# Fitting a nanobody to a surface of strands

A site built mostly from beta strands poses two chemical problems at once. Exposed backbone groups need hydrogen-bond partners at the right distance and angle, while the side chains around them, here a mix of greasy and charged, need neighbors of suitable shape and polarity.

The target was a bacterial carboxypeptidase regulatory-like domain-containing protein, or possibly one domain of it. The binder was a nanobody, numbered sequentially along its chain rather than by an antibody scheme.

Target sequence: MRKLLTAALLALTTPLMAAEATGSIAGAADAGAQIVVTNIGSGEIIGIMVRDDGTYRAEGLKPGRDRIVETGPHHAPREVGVNAGKESQVDLAARK

Starting nanobody: QVQLQESGGGLVQAGGSLRLSCAASGNISSNSPMGWYRQAPGKEREFVASILWNGDTLYADSVKGRFTISRDNAKNTVYLQMNSLKPEDTAVYYCAVYYLGRALYSRANVYWGQGTQVTVSS

Co-folded model of the target and the binder:
């Protein structure tokens, strides 16, 4: 009897609010590099270190337009739209 | 720990130009991004432009094509060349220096200057 109320309350209130707050960008880049993500609207800057396997993930991003670049030679910046609850795939590995 | 000194503000007619400067001193990383923000009366502070240590630049849409950000890394100084000024550009302009760590995920903190007034008359 007593346990039914607790489960129903948890199911109704929590997941939707978290999912709509932020989006993410992920992809391949040069291992050990730093990815710089700048929100175009606010100018806020986030630094993401690329993992040893050559992947990065920038999460918790406000919806909007971002400029993303891998630091170092021969890297061009990209402009990326960030949508709440979505992950954008952007590969930034060095060009020849 | 970081000190910022802005200069170059003033009163200018619409269509005119101004050049802002901001010298940064203190304990600043050679990899610190720099930028400019502005705040008009009754409005929130808004982003204008930023520049990375490697020269990569970003502009707010409202100023793109009219404003140019540049930096002199040897002097830790950032500049904002403002051309084709409009009355809507009237604001206090703030220099910003970002502190960006090298953790797996780092949100940059910002050191702010004291601001310089720009007034554009019609």
């Amino acid at each position: 009897m007593r346990k039914l109320l607790t489960a129903a309350l948890l199911a109704l209130t929590t997941p939707l609010m978290a999912a709509e707050a932020t989006g993410s960008i992920a992809g391949a880049a040069d291992a050990g590099a730093q990815i710089v993500v700048t929100n175009i609207g606010s100018g806020e800057i986030i630094g993401i270190m690329v993992r040893d396997d050559g992947t990065y993930r920038a999460e918790g991003l406000k919806p909007g337009r971002d400029r993303i670049v891998e630091t170092g030679p021969h890297h061009a910046p990209r402009e990326v739209g960030v949508n709440a609850g979505k992950e954008s795939q952007v590969d930034l590995a060095a060009r020849k | 720990q970081v000190q910022l000194q802005e200069s170059g503000g003033g009163l200018v007619q619409a269509g005119g130009s101004l050049r802002l400067s901001c010298a940064a001193s203190g304990n600043i990383s050679s990899n610190s991004p720099m930028g400019w923000y502005r705040q008009a009366p009754g409005k929130e502070r808004e982003f204008v432009a930023s520049i990375l240590w490697n020269g990569d630049t970003l502009y707010a849409d409202s100023v793109k094509g009219r404003f140019t950000i540049s930096r002199d890394n040897a002097k830790n100084t950032v500049y904002l060349q403002m051309n084709s000024l409009k009355p809507e550009d009237t604001a206090v302009y703030y220099c910003a220096v970002y502190y960006l760590g090298r953790a797996l995920y780092s949100r940059a903190n910002v050191y702010w200057g004291q601001g310089t007034q720009v007034t554009v008359s019609s």

A script chose swaps in the nanobody, and each new design was compared with the working design, the best one up to that point. Every structure, gain, loss and tie described here was computed rather than measured.

## Tyr105Val

With the starting nanobody as the baseline, Tyr105Val raised predicted affinity and became the working design. In the binder's CDR3 loop, tyrosine had rested against the target's Ile46 and Ile48, whereas valine touched its Ala58 instead. That exchange did not obviously explain the gain.

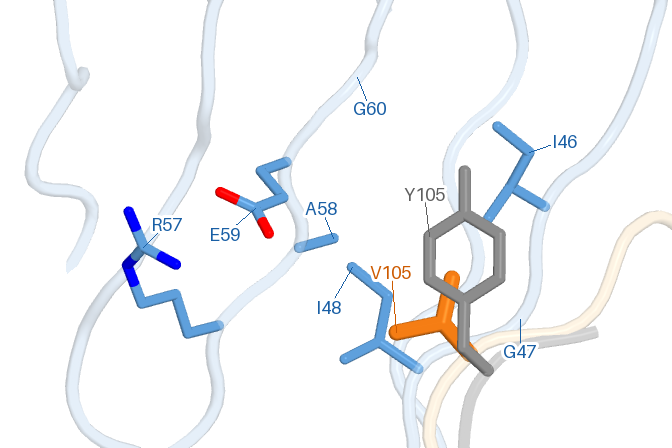
Tyr105Val beside target Ile46, Ile48 and Ala58, with the old side chain in gray, the new one in orange and target residues in blue. In every panel, a dashed line is a polar contact in that particular model; the description keeps to bonds found in a majority of the models.

## Leu58Phe, Gly101Arg and Ser106Thr

The Leu58Phe, Gly101Arg and Ser106Thr variant was predicted to perform far worse than the working design. In CDR2, phenylalanine kept leucine's contacts with target Thr38 and Ile40 and added Arg67. Both CDR3 swaps preserved their backbone hydrogen bonds, but binder Tyr37 lost its bond to target Ser42, and binder Val105 left target Ala58. No single swap could be blamed.

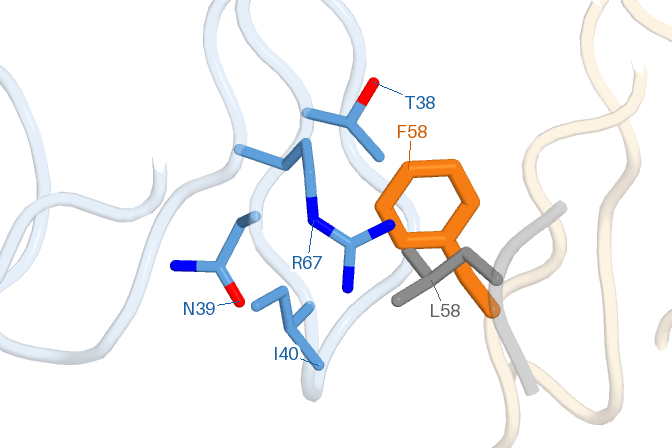
Leu58Phe with target Thr38, Ile40 and Arg67.

## Leu58Val, Val105Tyr and Ala108Gly

With Leu58Val, Val105Tyr and Ala108Gly, modelled binding improved, and all three were carried forward. Valine retained target Thr38 and Ile40 and picked up Arg67. The restored tyrosine lay against target Ile46, Ile48 and Glu59, also hydrogen-bonding to the Glu59 backbone. Glycine gave up alanine's side-chain contact with target Ile45 but kept the backbone bond. Smaller residues may have let the binder settle more comfortably, though the credit belonged to the combination.

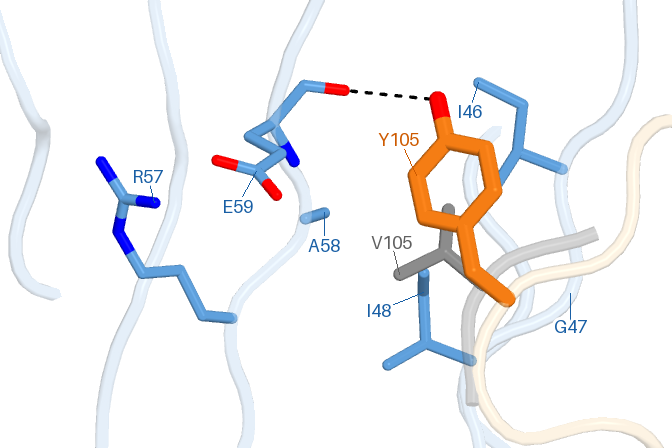
Val105Tyr with target Ile46, Ile48 and Glu59.

## Val58Phe

Val58Phe pushed predicted binding sharply downward. The ring still touched target Thr38 and Arg67 but no longer Ile40. Nearby, binder Phe47, Leu52 and Asp56 lost their packing against target Ile40, Val36 and Arg67, respectively. The ring seemed too bulky for this spot, which would also fit the earlier result with phenylalanine here.

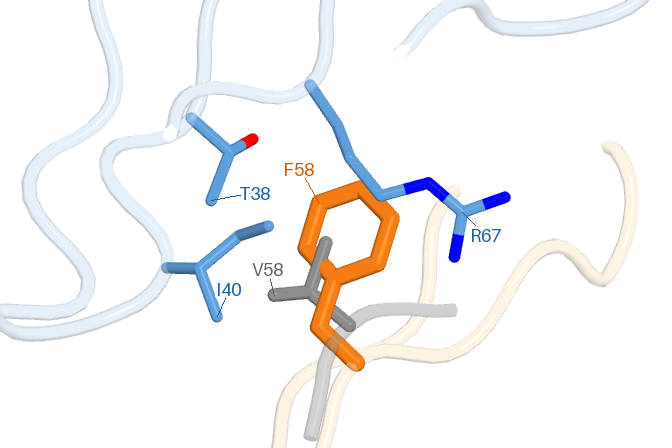
Val58Phe with target Thr38, Ile40 and Arg67.

## Leu52Gly, Leu100Arg and Tyr105Phe

Together, Leu52Gly, Leu100Arg and Tyr105Phe were predicted to strongly disfavor complex formation. No reliable bound arrangement emerged, so the new contacts were unknown. Previously, binder Leu52 had covered target Val36, and binder Leu100 had covered target Ile45 through Gly47. Removing one greasy side chain, charging another and deleting the tyrosine hydroxyl could each have contributed.

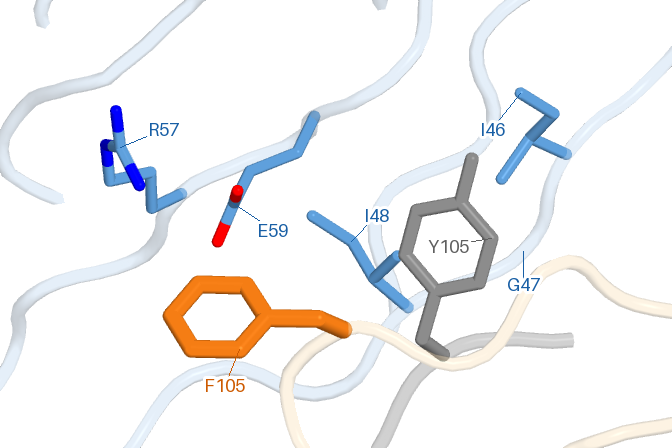
Tyr105Phe with target Ile46, Ile48 and Glu59.

## Ser106Arg and Gly108Gln

All told, the Ser106Arg and Gly108Gln variant bound more weakly in the model. The original CDR3 residues had paired backbone to backbone with target Gly47 and Ile45, as neighboring strands do in a sheet. Arginine only grazed target Ile46, and glutamine bonded to the Ile45 backbone without the original pairing. Binder Leu104 also let go of target Met49, suggesting that the longer side chains had pulled this stretch out of alignment.

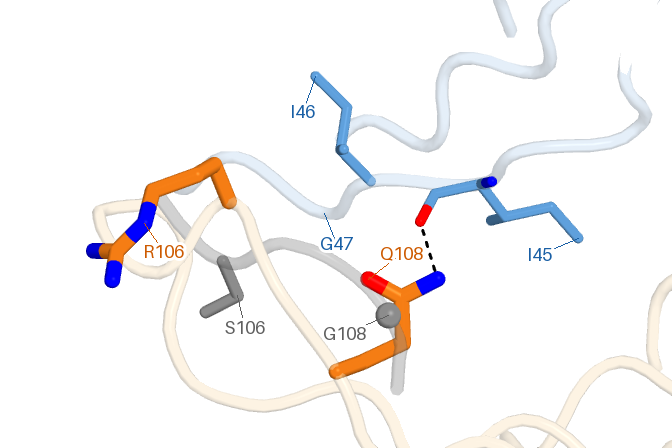
Ser106Arg and Gly108Gln with target Ile45, Ile46 and Gly47.

## Leu52Met and Arg102Trp

Relative to the working design, Leu52Met with Arg102Trp greatly lowered predicted affinity. Methionine kept the CDR2 contact with target Val36, and tryptophan leaned on target Met49, which arginine had only skimmed. Binder Leu100 lost touch with target Gly47, but these modest changes did not account for so large a drop.

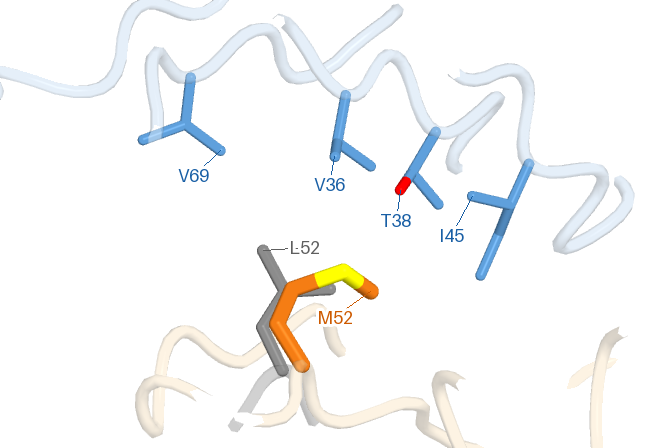
Leu52Met with target Val36, Thr38, Ile45 and Val69.

## Ser50Ile and Leu104His

The Ser50Ile and Leu104His variant performed worse than the working design in the calculations. In CDR2, serine had just brushed target Thr38, whereas isoleucine reached target Gly43 and Ile45. In CDR3, histidine kept the backbone pairing with target Met49 but lost leucine's packing against Met49 and Arg51. The polar ring may have been poorer cover for methionine, although isoleucine could also have been responsible.

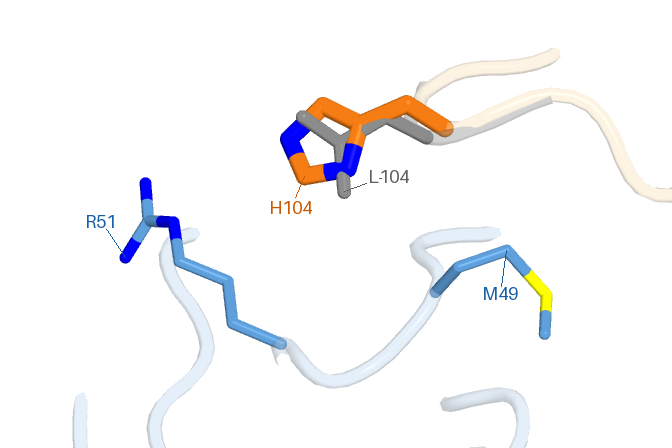
Leu104His with target Met49 and Arg51.

## Ser106Asp and Gly108Asp

For the Ser106Asp and Gly108Asp variant, predicted binding deteriorated. The aspartates stayed near target Ile45 through Gly47, but neither retained its backbone pairing, and binder Gly101 lost its bond to target Gln34. Carboxylates are costly to pull out of water beside isoleucines. Since arginine and glutamine had also disrupted this pairing, size or backbone preference may have mattered as well as charge.

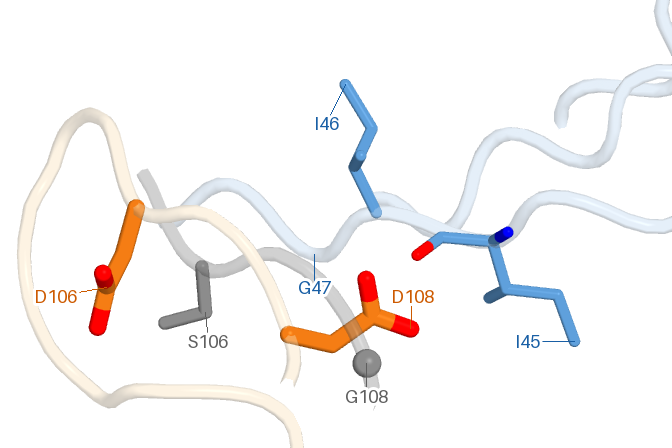
Ser106Asp and Gly108Asp with target Ile45, Ile46 and Gly47.

## Tyr98His and Arg102Asn

Tyr98His with Arg102Asn left predicted binding about where it was, and the working design stayed in place. At the base of CDR3, histidine kept tyrosine's contact with target Ile45 but not its hydrogen bond to the Gly43 backbone. Asparagine, like arginine, hardly met target Met49. Binder Tyr37 and Gly108 also lost bonds, to target Ser42 and Ile45, while a new one from binder Asn31 to target Gln34 perhaps compensated.

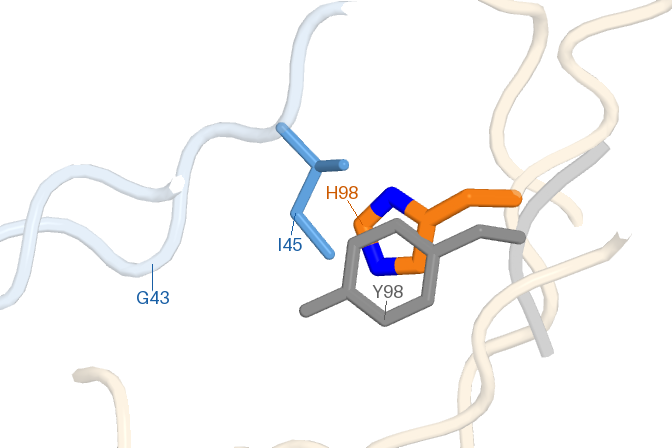
Tyr98His with target Gly43 and Ile45.

## Tyr98Gly

Tyr98Gly was expected to disfavor complex formation. Glycine replaced neither the bond to target Gly43 nor the packing against Ile45, and binder Tyr37 and Leu104 lost contacts with target Ser42 and Met49. Set beside the histidine design, this suggested that a ring over Ile45 mattered more than tyrosine's hydrogen bond.

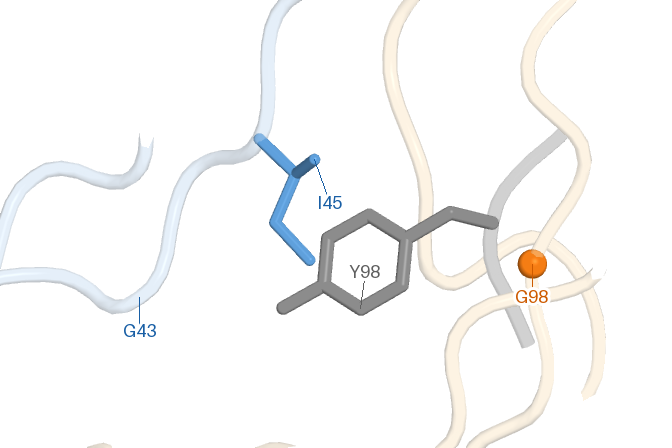
Tyr98Gly with target Gly43 and Ile45.

## Asp56Ser, Leu100Tyr and Tyr105Leu

Overall, the Asp56Ser, Leu100Tyr and Tyr105Leu variant was computed to bind far more weakly. Serine could not maintain the CDR2 salt bridge with target Arg67. The new tyrosine abandoned target Ile45 through Gly47 for Gln34, Val36 and Thr71. The new leucine held target Ile46 and Ile48 but lost Glu59. Binder Leu52 and position 58 also came away from target Val36 and Thr38, so the disruption was too widespread to assign to one swap.

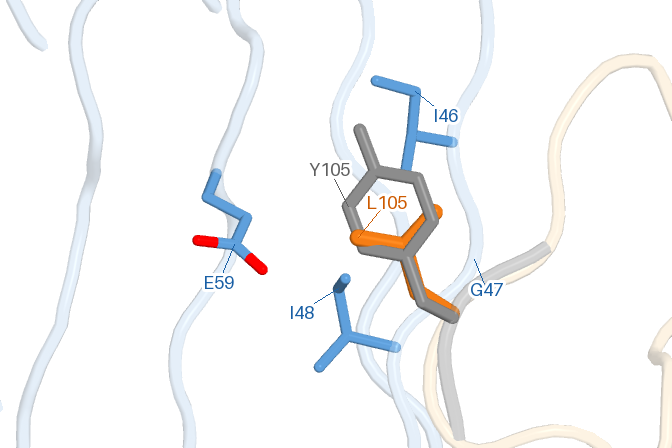
Tyr105Leu with target Ile46, Ile48 and Glu59.

## Tyr105Asn

Against the working design, Tyr105Asn lowered predicted affinity. Tyrosine's packing on target Ile46, Ile48 and Glu59 dwindled to glancing contacts, and its bond to the Glu59 backbone disappeared. Binder Gly101 also released target Gln34. Because valine had done well here in the starting background, the likelier problem was asparagine's polarity rather than the absence of a ring.

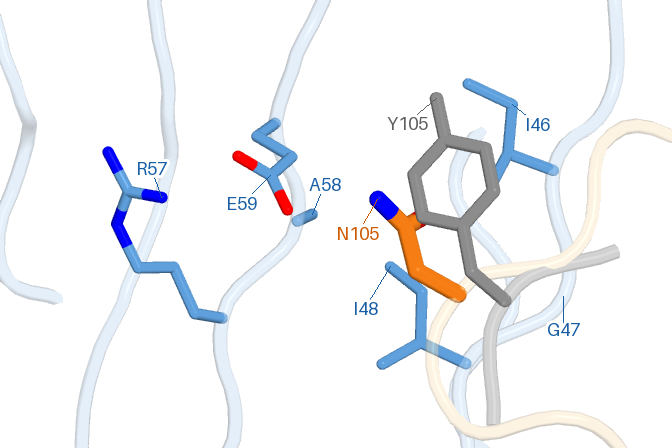
Tyr105Asn with target Ile46, Ile48, Ala58 and Glu59.

## Pro33Lys

The Pro33Lys variant was predicted to fare much worse than the working design. This CDR1 position still touched target Ile45, and lysine added a hydrogen bond to the target's Gly43 backbone. However, binder Tyr37 and Tyr98 both lost their bonds to that same glycine. Lysine appeared to displace existing partners while bringing a charge beside a greasy patch, and losing proline's rigidity may have added to the cost.

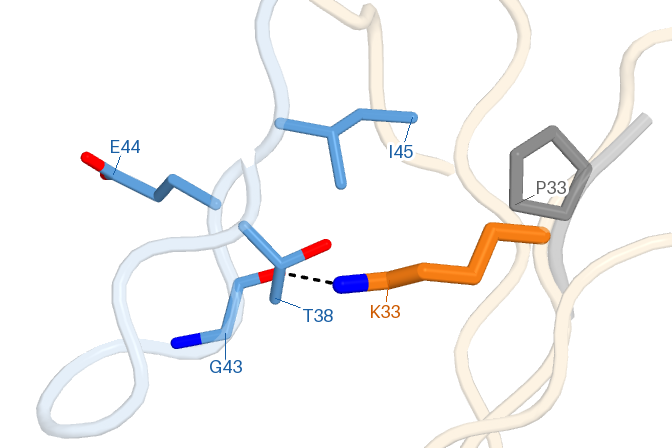
Pro33Lys with target Gly43, Glu44 and Ile45.

## Asn54Phe and Val58Thr

With Asn54Phe and Val58Thr, predicted binding improved, making this the working design. In CDR2, asparagine had scarcely reached target Thr71, whereas phenylalanine lay against both Thr71 and Val69. Threonine, close to valine in shape, kept target Thr38, Ile40 and Arg67. Binder Arg102 gained a bond to target Gln34, while binder Asp56 lost its packing against target Arg67 but kept the salt bridge. Extra nonpolar burial by the ring was a plausible cause, but neither swap was tested alone.

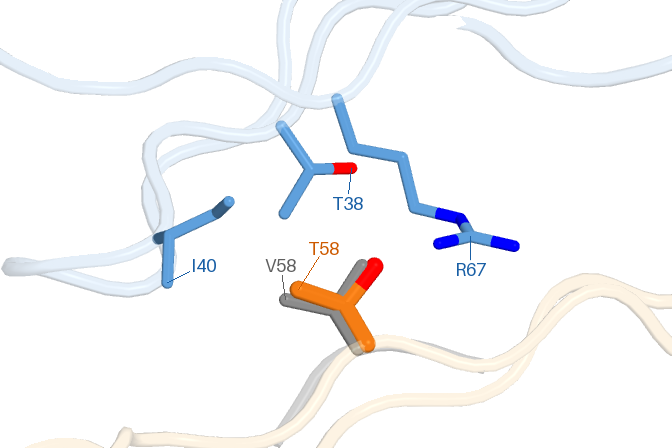
Val58Thr with target Thr38, Ile40 and Arg67.

## Asp56Glu, Arg102Lys and Tyr105Asn

Asp56Glu, Arg102Lys and Tyr105Asn together moved modelled binding downward. Glutamate preserved the salt bridge to target Arg67 and reached Pro77. Lysine lost arginine's bond to target Gln34 and most of its contact with Met49. Asparagine retained only target Ile48, and binder Leu100 and Gly101 shed contacts too. Asparagine had already been unfavorable alone, so the result said little about the other swaps.

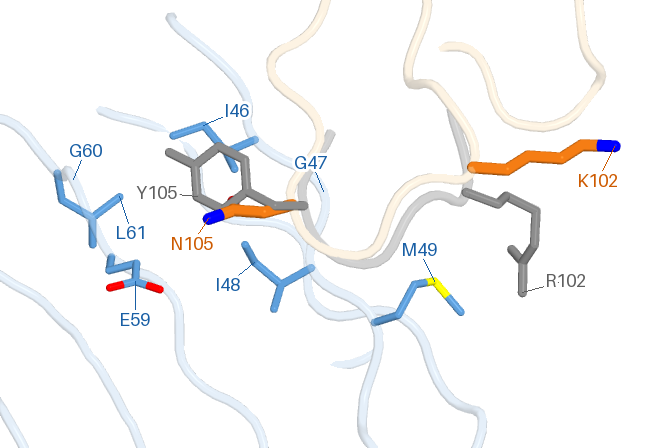
Tyr105Asn and Arg102Lys with target Ile46, Ile48, Met49 and Glu59.

## What this target wants from a binder

The best design overall came from the Asn54Phe and Val58Thr step. It differed from the start by Asn54Phe, Leu58Thr and Ala108Gly, and was predicted to bind far better, with a confidently modelled interface.

Final nanobody: QVQLQESGGGLVQAGGSLRLSCAASGNISSNSPMGWYRQAPGKEREFVASILWFGDTTYADSVKGRFTISRDNAKNTVYLQMNSLKPEDTAVYYCAVYYLGRALYSRGNVYWGQGTQVTVSS

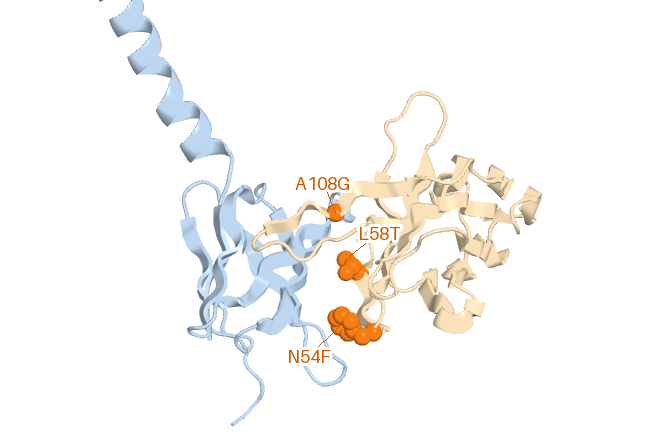
The final complex, with the target in pale blue, the binder in pale orange and side chains that differ from the start as orange spheres.

The predictions favored a CDR3 paired along the target's strand, with binder Leu104, Ser106 and Gly108 bonded backbone to backbone with target Met49, Gly47 and Ile45. They favored small, uncharged residues at binder positions 106 and 108, and largely nonpolar cover for the target's Ile45 through Met49, supplied by binder Pro33, Tyr98, Leu100, Leu104 and Tyr105. Position 98 seemed to need a ring, while position 105 seemed to need hydrophobic character.

In CDR2, the favored design had a compact side chain at position 58, Leu52 over target Val36, and Phe54 over target Val69 and Thr71. It also kept salt bridges from binder Asp56 and Asp61 to target Arg67 and Arg65, and bonds from framework Tyr37 to the target's Ser42 and Gly43 backbone. Many of these preferences rested on grouped swaps or unchanged residues.

The clearest things to avoid, each predicted to weaken binding on its own, were phenylalanine at binder position 58, lysine at 33, glycine at 98 and asparagine at 105.